# Reading a binder's interface on a peptidase M23 domain

The target is a peptidase M23 domain-containing protein from unclassified Desulfobacteraceae. Enzymes of this family typically cut the peptidoglycan of bacterial cell walls.

Target sequence: METRHFGEYLKKCNRLDEAGFQEWIFYPGMLFRSPDKWWGNKGTRPAPHEGLDICLYRTKDGRQIRFDENIKIPVAYNGEVVRIIADFLGKSVYIKHDIRDNAGRYFYSLYGHTLPFDFLRKGSIVNAGDIIGTVSDIRKKTKIFPHLHISMAWISENYPPEKLNWDTIGSSADIILLNPMDALGDQYAVI

The binder is a 64-residue miniprotein made of three helices.

Starting design: MSDLFNGDPENKEELEELYEELEEALEDHPNSPVYQEIREILKEAIENGHDVEPVKKLLEIFIR

Computed backbone of the complex, before any changes:
């Protein structure tokens, strides 16, 4: 599985290299399978983290930069939007890719806490690198600062996409979550 | 919270907007214990006129 395209698209569409991008920064709670949150009192998550939260990078001159609601979200691979659902912080966009493993499962990517463009809907065909929206401005709802949640998974061929949500993505035997970190392809620090 | 009921229309409107967005999330997550808990917090806040800002901070505990 090609793993580095998402990070390159994300940096390119947001001109992060021109802004001096050096490396991503993660708190431990942002990482895949973390049992803990990274905001507030850093309490326990209801389940191990289903993906990777991206919102912070270091520049070559040593500054740390946070995402805001102007950050554009690219898709990782060619695919079809199969669901767009409310996740309270924004919308979750589920994309089925025409990529299969040896068991015939389809590869999916999930983009959480987003403000999708108005034209994006179930059935939309997307190409790798296409921009589907921006990070949601969740500061109006909570003290958590804006971030992108990304999940990647193998999902059984017969699993109905209309059942996908936060409760099912991490708890079904038909779904194998993957660590999205490989898709960034850049240096990172955990602080 | 020890705050008195806030009759400010802007504060009530904010709580009601949060509740509407939570209801949308529940439509897509009908069995979510997380969103069900957030709904009860927002319902109580609206009924008792709680200040929206402490409520937003409390929601951090339940948000995934």
């Amino acid at each position: 599985m090609e793993t580095r395209h998402f990070g390159e698209y994300l940096k390119k569409c947001n001109r992060l290299d021109e802004a001096g991008f050096q490396e991503w920064i993660f708190y431990p709670g942002m990482l895949f399978r973390s049992p803990d949150k990274w905001w507030g009192n850093k309490g326990t998550r209801p389940a191990p983290h289903e993906g990777l939260d991206i919102c912070l990078y270091r520049t070559k001159d040593g500054r740390q930069i946070r995402f805001d609601e102007n950050i554009k979200i690219p898709v990782a691979y060619n695919g079809e939007v199969v669901r767009i659902i409310a996740d309270f912080l924004g919308k979750s966009v589920y994309i089925k890719h025409d990529i299969r493993d040896n068991a015939g499962r389809y590869f999916y990517s999930l983009y959480g806490h987003t403000l999708p463009f108005d034209f994006l809907r179930k059935g939309s065909i997307v190409n790798a690198g296409d921009i589907i929206g921006t990070v949601s401005d969740i500061r109006k709802k909570t003290k958590i600062f804006p971030h992108l949640h990304i999940s990647m998974a193998w999902i059984s061929e017969n699993y109905p996409p209309e059942k996908l949500n936060w409760d099912t993505i991490g708890s079904s035997a038909d779904i194998i979550l993957l660590n999205p970190m490989d898709a960034l392809g850049d240096q990172y620090a955990v602080i | 919270m020890s705050d008195l009921f806030n009759g400010d229309p802007e504060n009530k409107e904010e709580l009601e907007e949060l509740y509407e967005e939570l209801e949308e999330a529940l439509e897509d997550h009908p069995n979510s214990p997380v969103y069900q808990e957030i709904r009860e917090i927002l319902k109580e806040a609206i009924e008792n006129g709680h200040d929206v800002e402490p409520v937003k901070k409390l929601l951090e505990i339940f948000i995934r």

In the starting model, helix 1 lies along the target's F88 and K141. At its end, D28 and H29 reach the target's I85, A86, N165 and W166. Helix 2 adds V34 and Y35, near P46, D87 and F88. Helix 3 runs past K37, W39, K140 and K143, and the chain finishes with R64 beside E50, P46 and W166. The target surface is thus a mix of exposed hydrophobic residues, several lysines and open backbone.

Nothing here was measured: the structures are models, and each verdict on binding is computed from how a structure prediction model scored the interface. Each round changes the parent, the best design so far, and a substitution is kept only if the prediction improves.

## Around F88

Problem: L59, on helix 3, packs against the target's F88. Can a larger, aromatic side chain do that job, as in L59→Y?

Solution: The variant is predicted to bind far worse, and the parent stays. The model finds no reliable placement for it, so there are no new contacts to read. Tyrosine's extra size and its polar hydroxyl may suit this spot poorly.

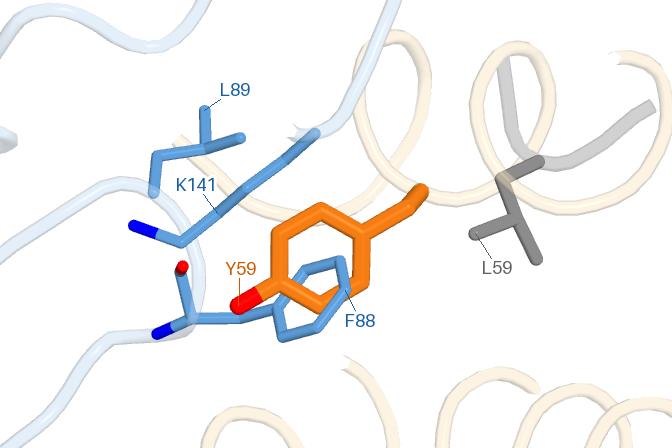
L59→Y laid onto the earlier design's pose, with the old side chain gray, the new one orange and the target's F88, L89 and K141 blue. These views use one predicted model apiece and draw its polar contacts as dashes; the description keeps to bonds found in a majority of the models.

Problem: L22, on helix 1, also packs against F88. What happens when it is trimmed slightly, with L22→V?

Solution: Predicted affinity is about level, so the parent is unchanged. V22 still touches F88, and the binder's I38 now does too, while H29 loses its side-chain hydrogen bond to the backbone of A86. Valine is smaller but still hydrophobic, which may be why so little moves.

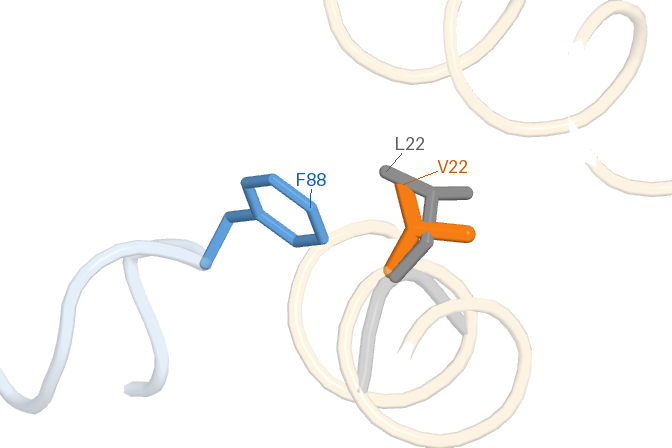
L22→V beside the target's F88.

## The end of helix 1 and the loop after it

Problem: H29 packs on the target's I85, N165 and W166, and its side chain hydrogen-bonds to the backbone of A86 and W166. Nearby S32 only grazes D167. How does the site take two amides at once, H29→Q and S32→N?

Solution: Much lower predicted affinity, and the pair is dropped. The model does not settle on a binding arrangement. Glutamine lacks histidine's aromatic ring, which may matter beside W166, but the two substitutions came together and neither can be blamed alone.

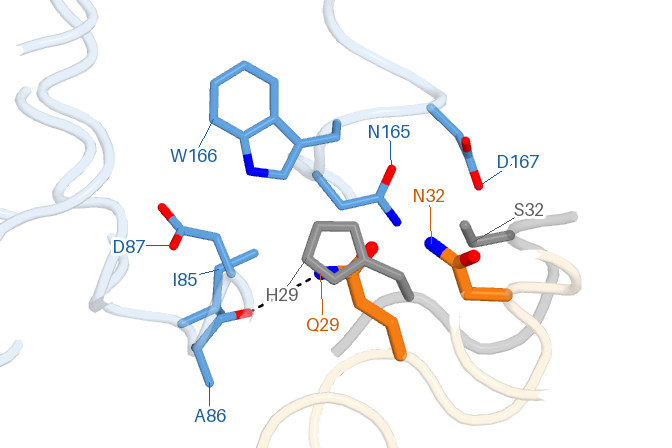
H29→Q and S32→N near the target's I85, A86, D87, N165, W166 and D167.

Problem: L18 packs on K141. D28 packs on I85, hydrogen-bonds through its side chain to the backbone of A86, and through its own backbone to N165. Could charge and grease trade places, with L18→E and D28→L?

Solution: This double variant is predicted to bind far worse, so the parent remains. Again no dependable pose emerges. Leucine cannot make the hydrogen bond that D28's side chain makes, a plausible part of the loss, though this round cannot separate it from the change at 18.

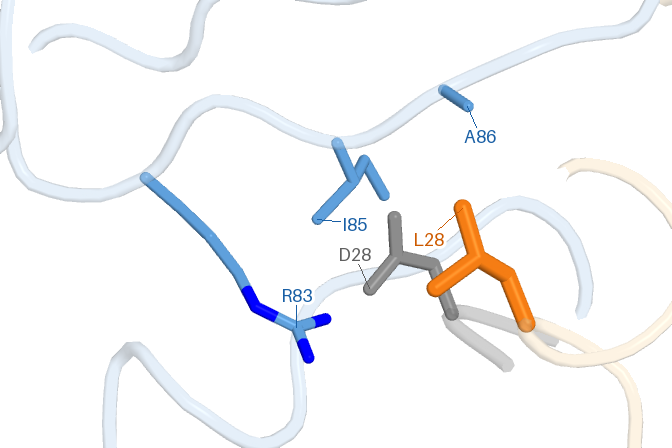
D28→L near the target's R83, I85 and A86.

## Helix 1 over F88 and K141

Problem: Back at L22, which touches F88, the cut goes deeper: L22→A. Is a single methyl group enough?

Solution: Predicted affinity is higher, and A22 joins the parent. A22 keeps contact with F88, I38 gains one, and H29 loses its bond to the backbone of A86. Valine produced the same changes without the gain, so the contacts do not explain the difference; perhaps a small side chain simply fits better here.

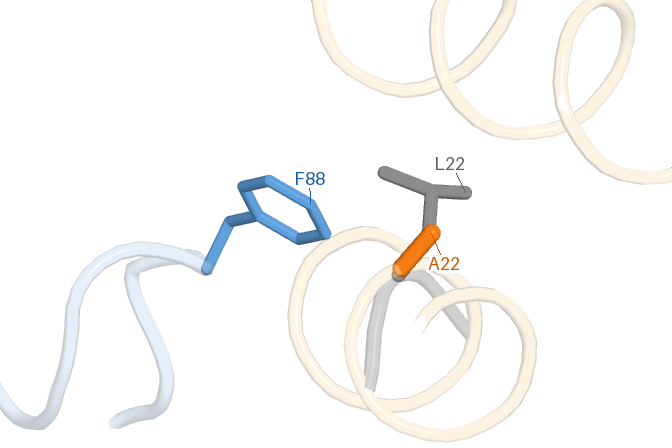
L22→A beside the target's F88.

Problem: Next door, E21 packs on F88 and K141 and forms a salt bridge with K141. What is that charge worth, if E21→A removes it?

Solution: The prediction barely moves, and E21 stays. A21 still touches F88, but the contacts with K141 are gone, and R64 no longer packs on P46. The salt bridge may contribute little, as can happen when charges are exposed to water.

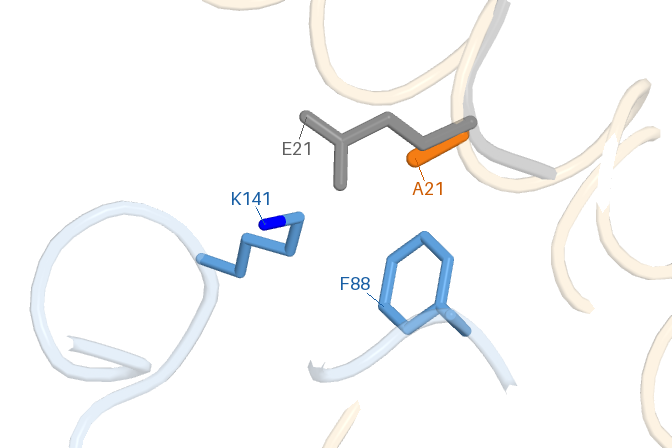
E21→A near the target's F88 and K141.

## Helices 2 and 3, facing F88 and K37

Problem: I38, on helix 2, packs on F88. I61, on helix 3, meets K37 through a backbone hydrogen bond. What do a more flexible hydrophobic and a negative charge bring, as I38→M and I61→D together?

Solution: The pair is predicted to bind better, and both substitutions enter the parent. M38 still packs on F88, and D61 keeps its backbone bond to K37. Y35 shifts its packing from F88 to W166, and E60 gains a hydrogen bond to T142, while E53 loses its salt bridge with K143 and L59 its contact with F88. An acidic side chain near K37 could be favorable, but the round does not show which substitution helps.

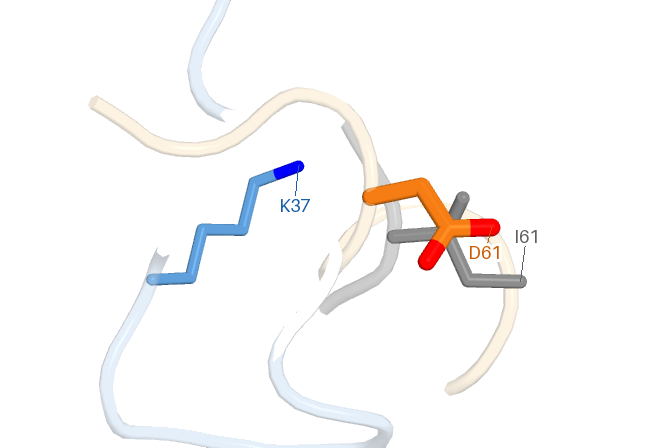
I61→D near the target's K37.

## Helix 1 and the end of the chain

Problem: A25 packs on D87 and F88, while R64 packs on W166 and forms a salt bridge with E50. Can the site accept more bulk at one and a shorter, aromatic side chain at the other, with A25→I and R64→H?

Solution: Far lower predicted affinity, so neither is kept. I25 reaches A86 as well as D87 and F88, and H64 bonds to E50 and, through its backbone, to R45 while still touching W166. Yet E21 loses F88 and K141, and A22 loses F88; E24 gains A86, and D28 gains packing and a salt bridge with R83. Isoleucine's bulk may disturb helix 1, though the paired change leaves that open.

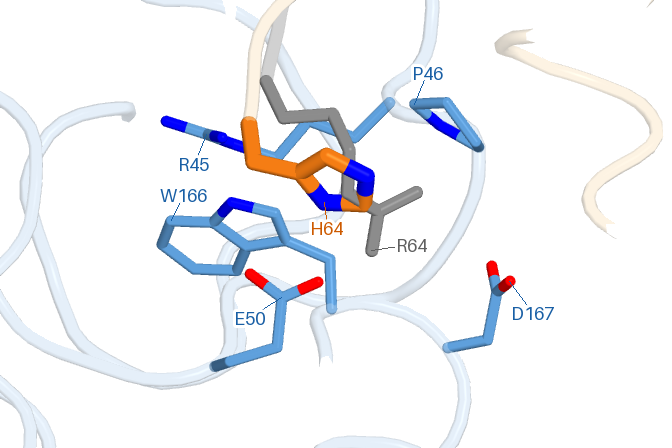
R64→H near the target's R45, P46, E50, W166 and D167.

Problem: L18 now packs on both F88 and K141, and H29 on I85, N165 and W166, with a side-chain hydrogen bond to the backbone of W166. How much survives if both shrink, L18→G and H29→T?

Solution: The variant is predicted to bind far worse and is set aside. The model offers no trustworthy pose. Glycine has no side chain to cover F88 and threonine has no ring, so either loss could contribute.

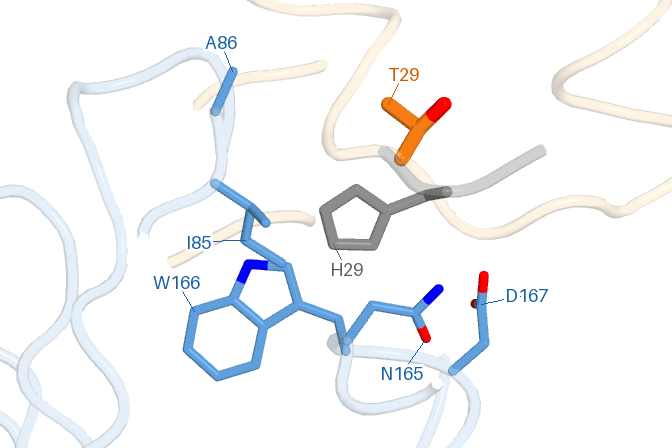
H29→T laid onto the earlier design's pose, near the target's I85, A86, N165, W166 and D167.

## D28 and R64

Problem: D28 packs on I85, bonds through its side chain to the backbone of A86 and through its backbone to N165; R64 pairs with E50 and packs on W166. Can hydrophobic side chains serve at both, as D28→M and R64→V?

Solution: Predicted affinity is lower, and the parent holds. M28 keeps I85 and the backbone bond to N165 but loses the one to A86. V64 touches P46 instead of E50 and W166, and I63 lets go of W39 and T142. Two polar links disappear together, so the cost cannot be assigned to either.

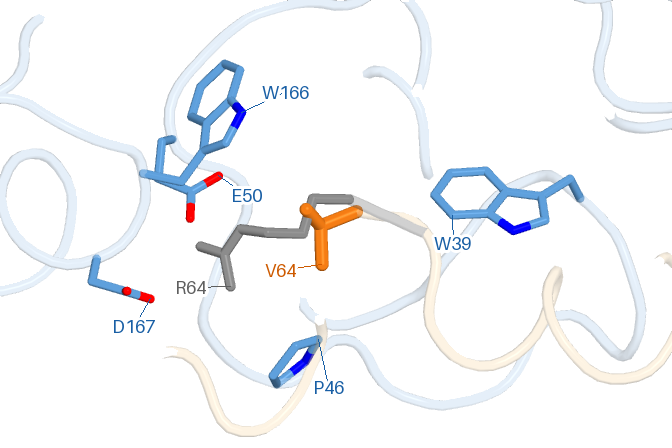
R64→V near the target's W39, P46, E50, W166 and D167.

Problem: Taken alone, does R64 need its charge? R64→L gives up the salt bridge with E50 but might still cover W166.

Solution: It is predicted to bind about as well as the parent, which is retained. L64 packs on P46 and W166. That hydrophobic contact may make up for the missing charge pair.

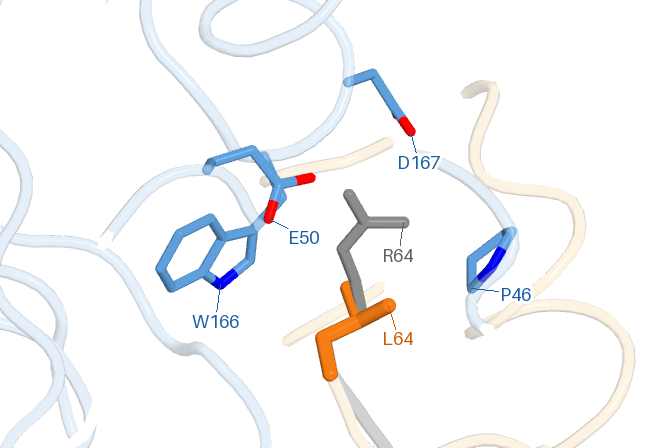
R64→L near the target's P46, E50, W166 and D167.

## From A25 to the chain end, and back to D28

Problem: A25 is already small, packing on D87 and F88. Does its one methyl group matter, if A25→G takes it away?

Solution: Predicted affinity is far lower, and A25 stays. G25 comes no closer than a light brush with A86. Y35 regains F88 but loses its packing on D87, D61 bonds to N41 and R64 reaches P46, while A22 loses F88 and V34 loses P46. Without a side chain, glycine cannot supply the contact alanine made, which probably contributes.

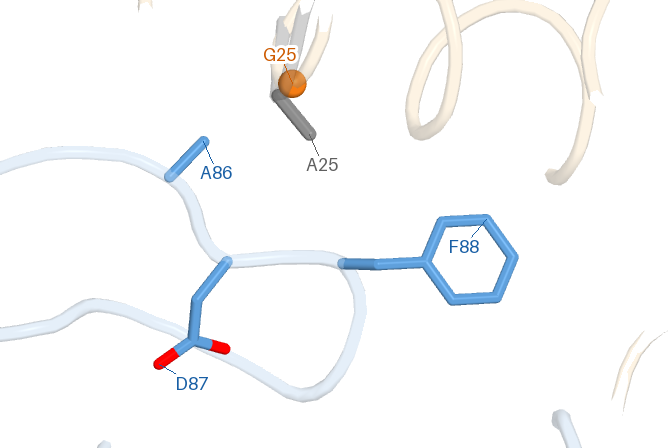
A25→G near the target's A86, D87 and F88.

Problem: S32 hardly meets D167, whereas R64 holds E50 and W166. Can a larger residue at 32 offset a minimal one at 64, with S32→H and R64→A?

Solution: The combination is predicted to bind worse, leaving the parent as it was. H32 does pack on W166 and D167, but A64 only skims W39, R45 and H113, and I63 loses W39. Alanine is too short to replace arginine's reach, a likely factor, though the effect of H32 is not isolated.

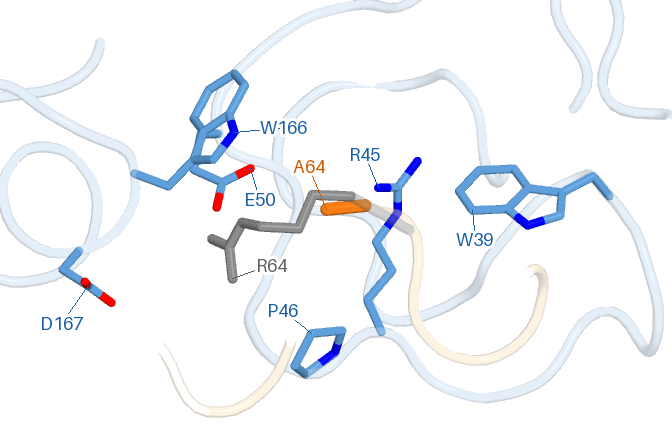
R64→A near the target's W39, R45, P46, E50, W166 and D167.

Problem: D28, with its bonds to A86 and N165 and its packing on I85, is now tested by itself. Can leucine replace it, as D28→L?

Solution: No gain here: the variant is predicted to bind far worse, and D28 remains. The model gives no pose it can stand behind. Leucine has nothing to offer the backbone of A86 in place of the acid's hydrogen bond, which fits the size of the drop.

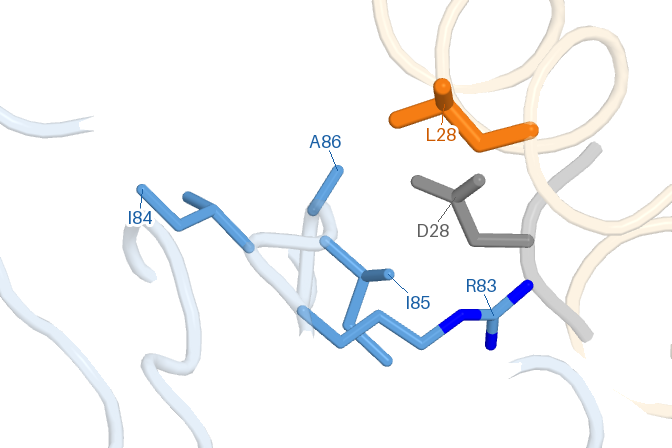
D28→L near the target's R83, I84, I85 and A86.

## Position 21 beside K141

Problem: E21 still packs on F88 and K141 and pairs with K141. Does E21→A read differently now that the parent carries M38 and D61?

Solution: This time predicted affinity is higher, and A21 enters the parent. A21 keeps F88, and R64 gains P46; Y35 loses its packing on D87, and E60 its bonds to T142 and the backbone of K143. These contacts do not explain the gain. The changed background may matter, but how is unclear.

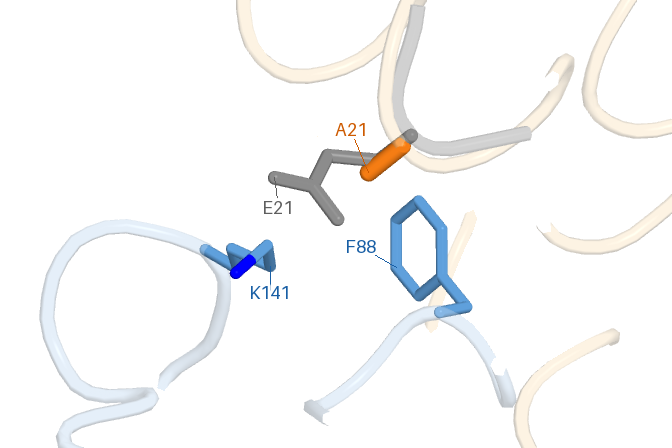
E21→A near the target's F88 and K141.

Problem: A21 touches only F88. Would a shorter acid, A21→D, restore the link to K141 usefully?

Solution: There is no clear change in predicted affinity, so A21 stays. D21 packs on F88 and does form a salt bridge with K141. As with glutamate, that charge pair seems to add little.

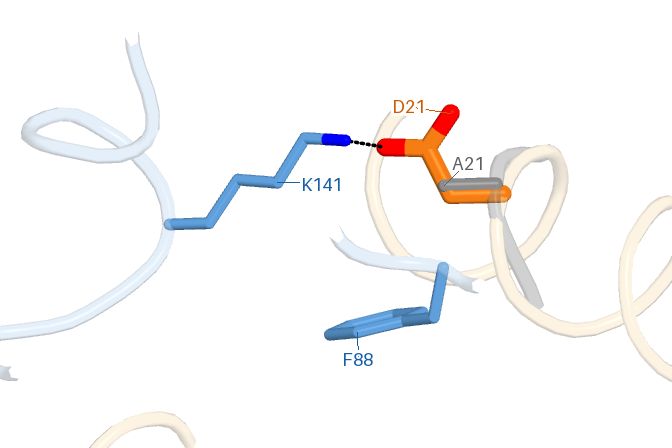
A21→D near the target's F88 and K141.

## The best design

The best design overall carries E21→A, L22→A, I38→M and I61→D, and is predicted to bind far better than the starting design.

Final design: MSDLFNGDPENKEELEELYEAAEEALEDHPNSPVYQEMREILKEAIENGHDVEPVKKLLEDFIR

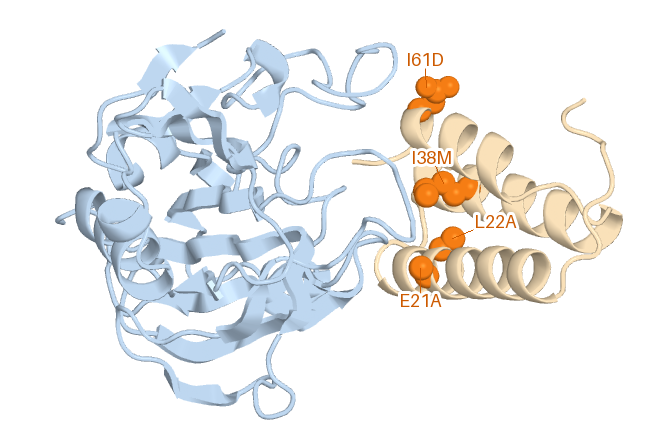
The whole final complex, with the target pale blue, the binder pale orange and the side chains that differ from the start shown as orange spheres.

## What this target wants from a binder

The predictions favor a helix 1 that lies close to F88 with small side chains. Alanine does well at 22, and at 25 it clearly beats glycine; isoleucine at 25 was tried only alongside a change at 64, so the limit on bulk there is less certain. At 21, alanine is at least as good as an acid, and a salt bridge with K141 looks dispensable.

D28 is the clearest polar anchor. It wants an acid that can bond to the backbone of A86, and leucine alone is predicted to be very costly. L18 and H29 also look worth keeping, as a hydrophobic and an aromatic side chain, but they were changed only in pairs.

On helix 3, L59 should stay leucine rather than become tyrosine. Methionine at 38 and aspartate at 61 are favored together, with their separate shares unknown. At 64, arginine or leucine serves about equally, so reach over P46 and W166 may matter more than charge; the smaller valine and alanine appeared only in weaker pairs. Above all, the predictions advise against removing D28's acid or leaving a gap at A25.